The target is phosphopantetheine adenylyltransferase from Campylobacter jejuni subsp. jejuni serotype O:6: MTCLYPGTFDPITNGHLDVIKRALKIFDEVIVAIAKSEHKKPCYDLEKRKELALLATQNLKNVKIIAFDNLLVDLAKELKVNTIIRGLRAVSDFEYELQIGYANHALWEDMETIYLMPSLKHAFISSSIVRSIVAHGGDVSSLVPKEILPFLKDQSCM

The starting design is a 90-residue minibinder: SREERLRRFYADLFLQMWDNGHSLDLILEMAVKLAAFNPEQERALGKGIAELLKRYGLYEEMEAYFRRKIAAGDPDAEEFYREVKRAYNQ

The predicted pose of the binder on its target:
Amino acid sequence: MTCLYPGTFDPITNGHLDVIKRALKIFDEVIVAIAKSEHKKPCYDLEKRKELALLATQNLKNVKIIAFDNLLVDLAKELKVNTIIRGLRAVSDFEYELQIGYANHALWEDMETIYLMPSLKHAFISSSIVRSIVAHGGDVSSLVPKEILPFLKDQSCM
Amino acid sequence: SREERLRRFYADLFLQMWDNGHSLDLILEMAVKLAAFNPEQERALGKGIAELLKRYGLYEEMEAYFRRKIAAGDPDAEEFYREVKRAYNQ
């Protein structure tokens, strides 16, 4: 059974990795779907975000990395995957997650959204915090998978 | 009221989609599909889009989207466009 984990992953963090690992305890395969954001310029371009996600998950079996630029519900139908995984972190907007979940379900009744909470250790990690610390020359070694640390310096959102 | 709650739900949804980096084209595509599947919610959806357009000054971008969709022969987009304009002018 396959699930779909959508997001910007700008960049992937230990919070995201925790959610992926938790999802692999329930599902046979996790498809990480990286959104092509249009009006908010990401700090790492799409190819970079895919590379970082591949590096972060290289030691995990049954993880695929893809990109998409259409509605999530349309991607899910194309992949024949009707289960969406979202992470609920301490910094997540739970009201928005419910609203978007309701809207997606209205477009495809068979689509289910499952919310996974990372461990408390990772509950306060967000990509925006990582980007901010890197932009100011700070140390993010506790916030991101170690495999991606060497590749975070060249942000394009400044 | 139920209608006012639905309007607020969609306004909040679309504002949050924008704040989370979704393109206006994707937001409008979702709204058009929701209106087509749930015609009784068309007014609330139109008001929700209108609030997004006013908050972020996106009227011309919305016009461009619907011009393309109508030129492509999308009747659901044509119908919802009228509702967005009605709501925007309130």

The site combines a helical stretch of the target, from Ser92 to Leu107, with the Ser37 to Lys40 loop and a patch around Asn70, Leu71 and Asp74. The binder's first helix lies against target Tyr96, Gln99, Ile100 and Tyr102, and the end of that helix and the following turn meet the target loop. Its second helix runs from target Leu71 across to Leu107.

All structures here are computed, and every statement about binding is a prediction from a modeled interface, not a measurement. Each mutant is compared with the baseline, the best design up to that point.

## Trp18Tyr

Binder Trp18, near the end of the first helix, rests against target His39 and hydrogen-bonds to it through the backbone. With tyrosine here, predicted binding is essentially unchanged, and the baseline keeps tryptophan. Tyr18 makes the same contacts, probably because either aromatic ring can lie against the histidine and the backbone bond needs no particular side chain.

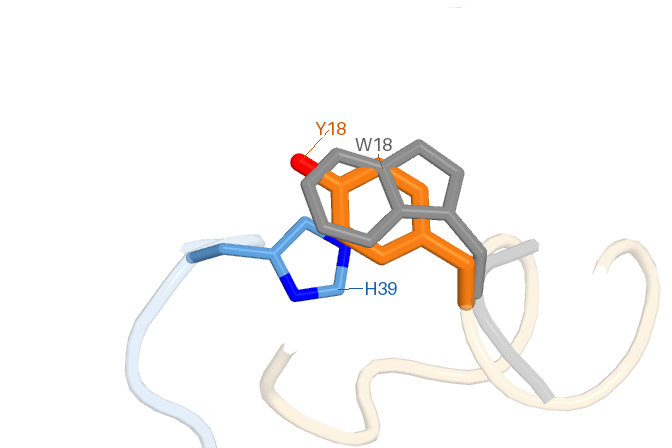
Trp18Tyr beside target His39, with the old side chain in gray, the new one in orange and the target in blue. Here and below, any dashes link polar atoms that lie close in one sampled model; the description keeps to bonds found in a majority of the models.

## Gly21Lys

Binder Gly21 sits in the turn between the first two helices and makes a backbone hydrogen bond to target Ser37. The lysine mutant is predicted to bind more weakly and is set aside. It has no reliable modeled placement, so its contacts are unknown. Glycine allows backbone angles that other residues find costly, and this turn may depend on that freedom.

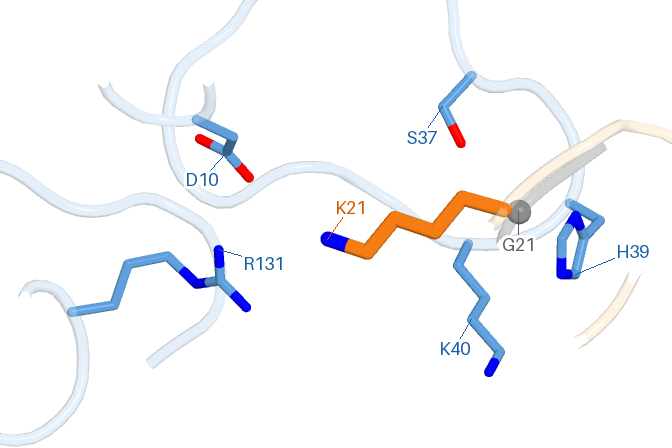
Gly21Lys with target Asp10, Ser37, His39, Lys40 and Arg131.

## Leu26Lys

On the binder's second helix, Leu26 lies against target Asn70 and Leu71. Lysine is computed to be strongly unfavorable, so leucine stays. The modeled complex is too uncertain to read, but a plausible cost is placing a charge, which prefers water, against the nonpolar side chain of target Leu71.

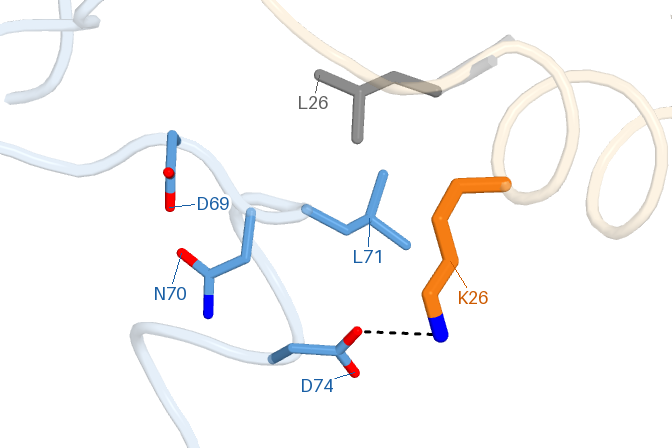
Leu26Lys among target Asp69, Asn70, Leu71 and Asp74.

## Lys33His

Farther along that helix, binder Lys33 forms a salt bridge with target Asp74. The histidine mutant ranks far lower and is dropped. No dependable binding geometry emerges for it. Histidine is shorter than lysine and mostly uncharged at neutral pH, so it probably cannot maintain the charge pair.

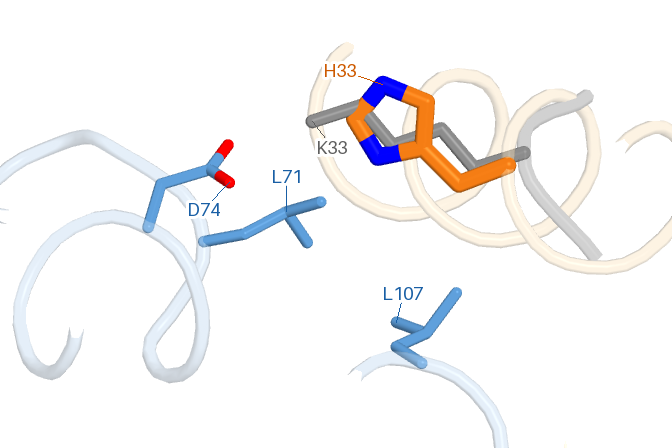
Lys33His with target Leu71, Asp74 and Leu107.

## Asn20Arg

Binder Asn20, at the end of the first helix, touches target Tyr96. Arginine is predicted to boost binding, and this mutant becomes the baseline. Arg20 stays against Tyr96 and adds a salt bridge to target Asp93. Elsewhere, binder Leu13 now reaches Tyr96, binder Gly21 gains a backbone-to-backbone hydrogen bond with target Glu38, and binder Met30 loses contact with target Ala103. The likeliest source of the gain is arginine's ability to reach the acid while still covering the ring.

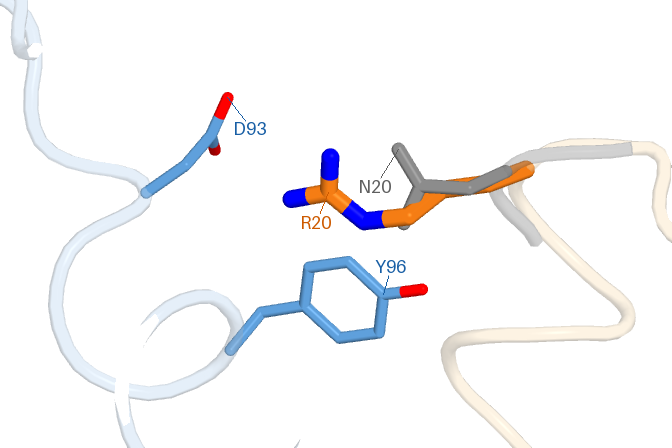
Asn20Arg next to target Asp93 and Tyr96.

## Leu13Tyr

From the binder's first helix, Leu13 nestles among target Tyr96, Gln99 and Ile100. The tyrosine mutant is expected to be a much weaker binder, and leucine is retained. Its position on the target cannot be assigned with confidence. A larger, rigid ring with a polar tip may fit poorly in a space that suits leucine.

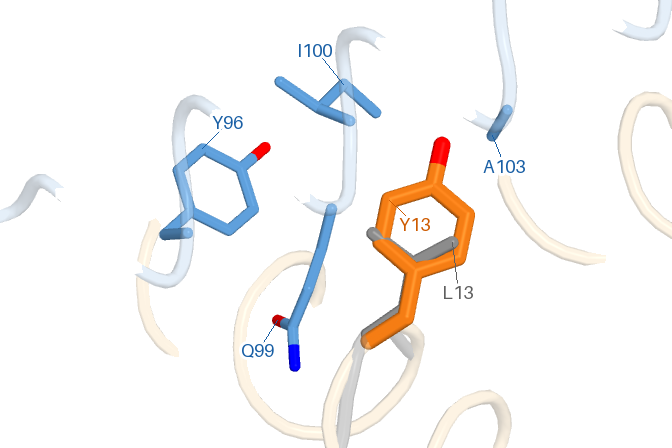
Leu13Tyr, laid onto the baseline's pose, with target Tyr96, Gln99, Ile100 and Ala103.

## Met17Val

One helical turn later, binder Met17 presses against target Tyr96 and Ile100. Valine is predicted to diminish binding and is not carried forward. Val17 only grazes those residues, while binder Leu13 loses contact with Tyr96 and binder Met30 with target Leu107. The shorter side chain seems unable to span the gap, and the surrounding packing may loosen as a result.

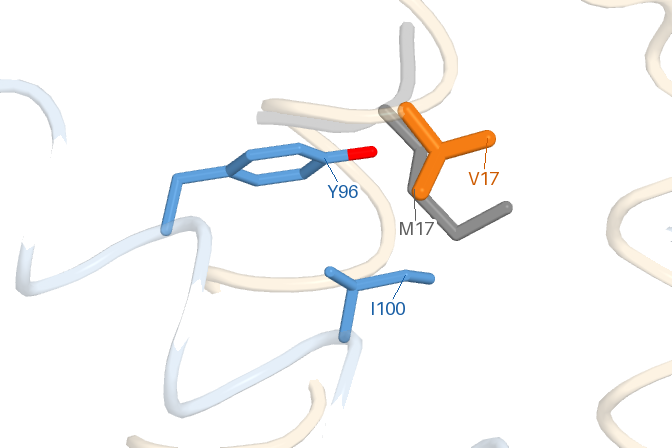
Met17Val facing target Tyr96 and Ile100.

## Leu13Ser

This mutation puts a small polar residue at binder Leu13, which contacts target Tyr96, Gln99 and Ile100. The mutant is predicted to bind far more weakly, leaving the baseline as it is. There is no trustworthy structure to inspect, but serine presumably gives up much of the nonpolar contact. Together with the tyrosine result, this suggests that both size and hydrophobicity matter here.

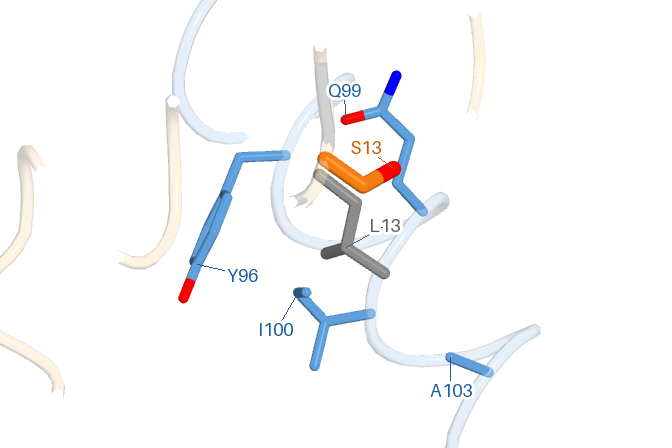
Leu13Ser with target Tyr96, Gln99, Ile100 and Ala103.

## Met30Ile

Binder Met30 extends from the second helix to target Leu71, Ile100 and Leu107. Isoleucine ranks much lower, so methionine remains. The model does not settle on a reliable arrangement for this mutant. Since both residues are nonpolar and similar in volume, shape is the likely issue: isoleucine branches next to the backbone and lacks methionine's flexible reach.

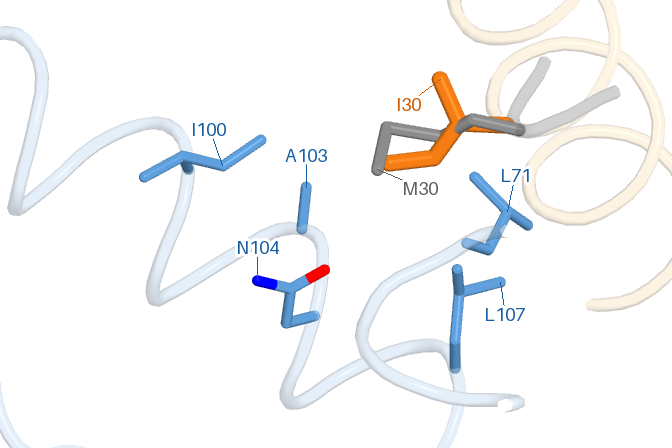
Met30Ile amid target Leu71, Ile100, Ala103, Asn104 and Leu107.

## Arg20Phe

In the baseline, binder Arg20 pairs with target Asp93 and leans on Tyr96. Replacing it with phenylalanine is computed to be highly unfavorable, and arginine is kept. Phe20 still contacts Tyr96, but the salt bridge is gone. Ring packing alone apparently cannot make up for the lost charge pair.

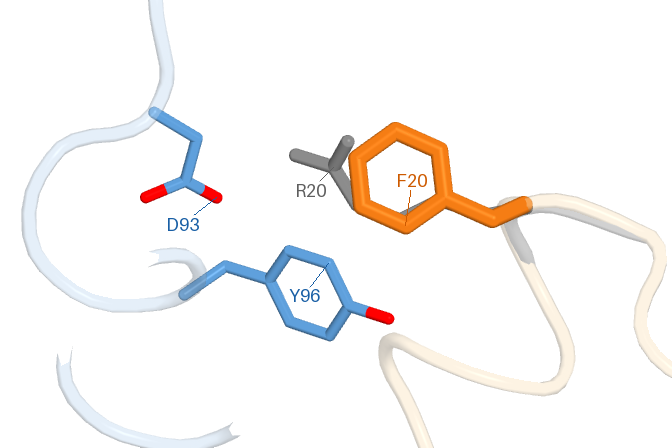
Arg20Phe beside target Asp93 and Tyr96.

## Asn38His

Binder Asn38, in the loop after the second helix, makes only glancing contact with target Ala106. The histidine mutant is predicted to bind more tightly and becomes the baseline, carrying Arg20 with it. His38 sits against Ala106 and hydrogen-bonds to its backbone, which plausibly secures this edge of the interface.

The turn at the other edge also adjusts. Binder His22 gains a hydrogen bond to target Tyr96, binder Ser23 shifts from target Glu38 to Ser37, and binder Gly21 loses its backbone bond to Glu38. These changes may contribute too.

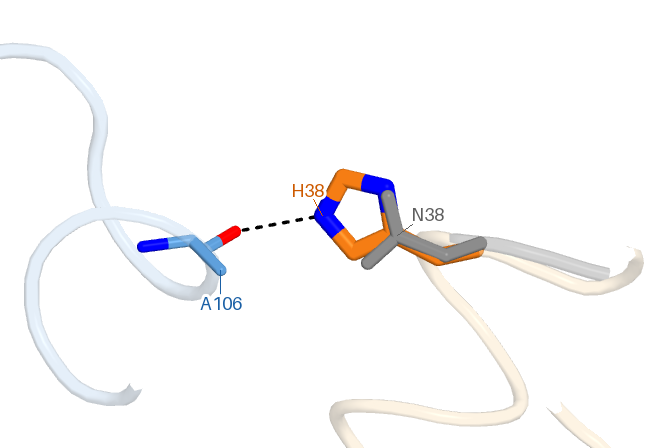
Asn38His next to target Ala106.

## Phe37Lys

Binder Phe37, at the end of the second helix, lies on target Leu107. The lysine mutant is expected to be a stronger binder, and Lys37 joins Arg20 and His38 in the baseline. It keeps the Leu107 contact, presumably through its hydrocarbon stem, while binder Ser23 loses its contact with target Ser37. The contacts do not explain the gain.

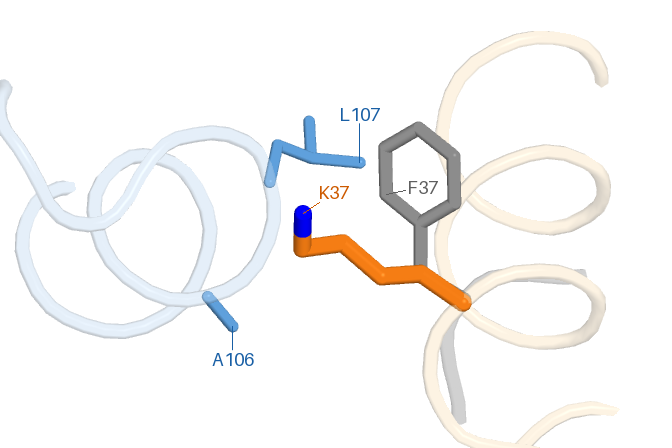
Phe37Lys with target Ala106 and Leu107.

## Met30Val

Here valine replaces binder Met30, which bridges target Leu71, Ile100 and Leu107. The mutation is predicted to diminish binding sharply and is not adopted. Val30 no longer reaches Ile100 and only brushes the leucines. As with isoleucine, a side chain that branches early seems too short to span this nonpolar patch.

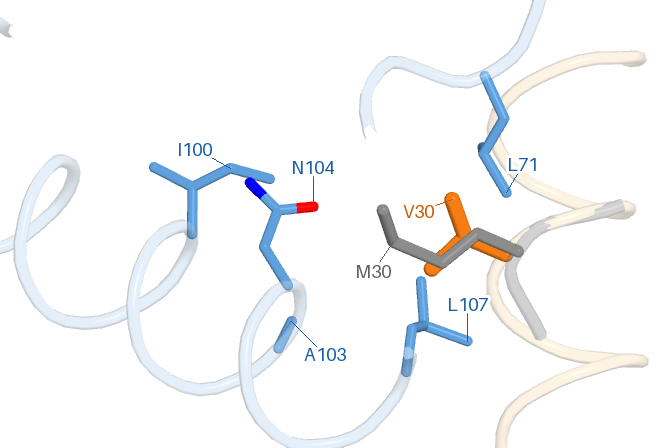
Met30Val amid target Leu71, Ile100, Ala103, Asn104 and Leu107.

## Lys33Tyr

In the current baseline, binder Lys33 lies along target Leu71 as well as pairing with Asp74. Tyrosine ranks far lower, so lysine stays. Tyr33 contacts target Leu71 and Leu107 but forms no salt bridge. The histidine and tyrosine results both suggest that the positive charge matters here, and the added packing does not appear to replace it.

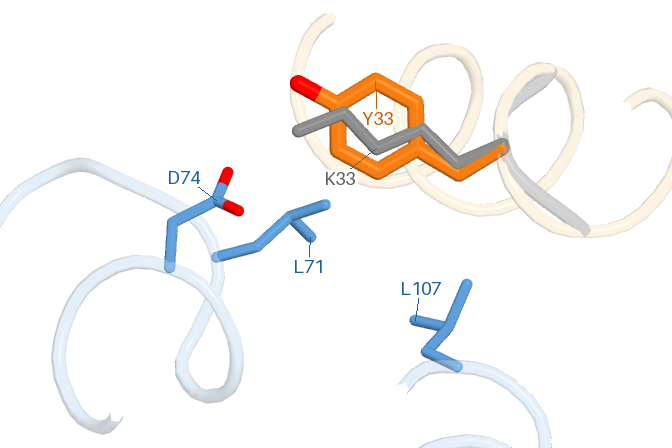
Lys33Tyr with target Leu71, Asp74 and Leu107.

## Leu26Ile

Binder Leu26, which touches target Asn70 and Leu71, is exchanged for its isomer. The mutant ranks about level with the baseline, which keeps leucine. Ile26 contacts the same residues. Given the lysine result, this position seems to need nonpolar character more than an exact shape.

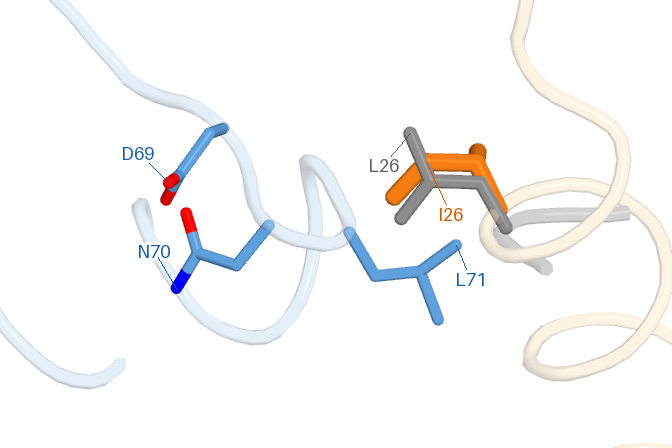
Leu26Ile beside target Asp69, Asn70 and Leu71.

## The resulting design

The highest-ranked design combines Asn20Arg, Phe37Lys and Asn38His: SREERLRRFYADLFLQMWDRGHSLDLILEMAVKLAAKHPEQERALGKGIAELLKRYGLYEEMEAYFRRKIAAGDPDAEEFYREVKRAYNQ

It is predicted to bind far more tightly than the starting design, and its interface is modeled with confidence.

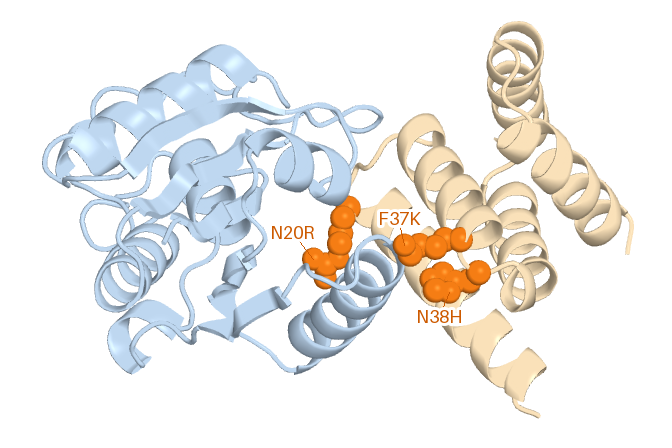
The whole final complex, with the target in pale blue, the binder in pale orange and the side chains changed by Asn20Arg, Phe37Lys and Asn38His as orange spheres.

## What this target wants from a binder

The predictions favor a nonpolar center fitted to target Leu71, Tyr96, Ile100 and Leu107. On the binder, that means leucine at position 13, long and flexible methionines at 17 and 30, and either leucine or isoleucine at 26. Beside this center, they favor long, positively charged side chains that reach the target's acids: binder Arg20 for Asp93 and binder Lys33 for Asp74.

At the edges, the predictions prefer glycine in the binder's turn at 21 and histidine at 38, where it can bond to the backbone of target Ala106. Tryptophan and tyrosine serve about equally at 18, and lysine ranks above phenylalanine at 37, for reasons that remain unclear.

The computed results argue against the short, branched valine at 17 or 30, isoleucine at 30, tyrosine or serine at 13, and lysine at 21 or 26. They also disfavor trading the charge at 20 or 33 for an aromatic ring, even one that still packs against the target.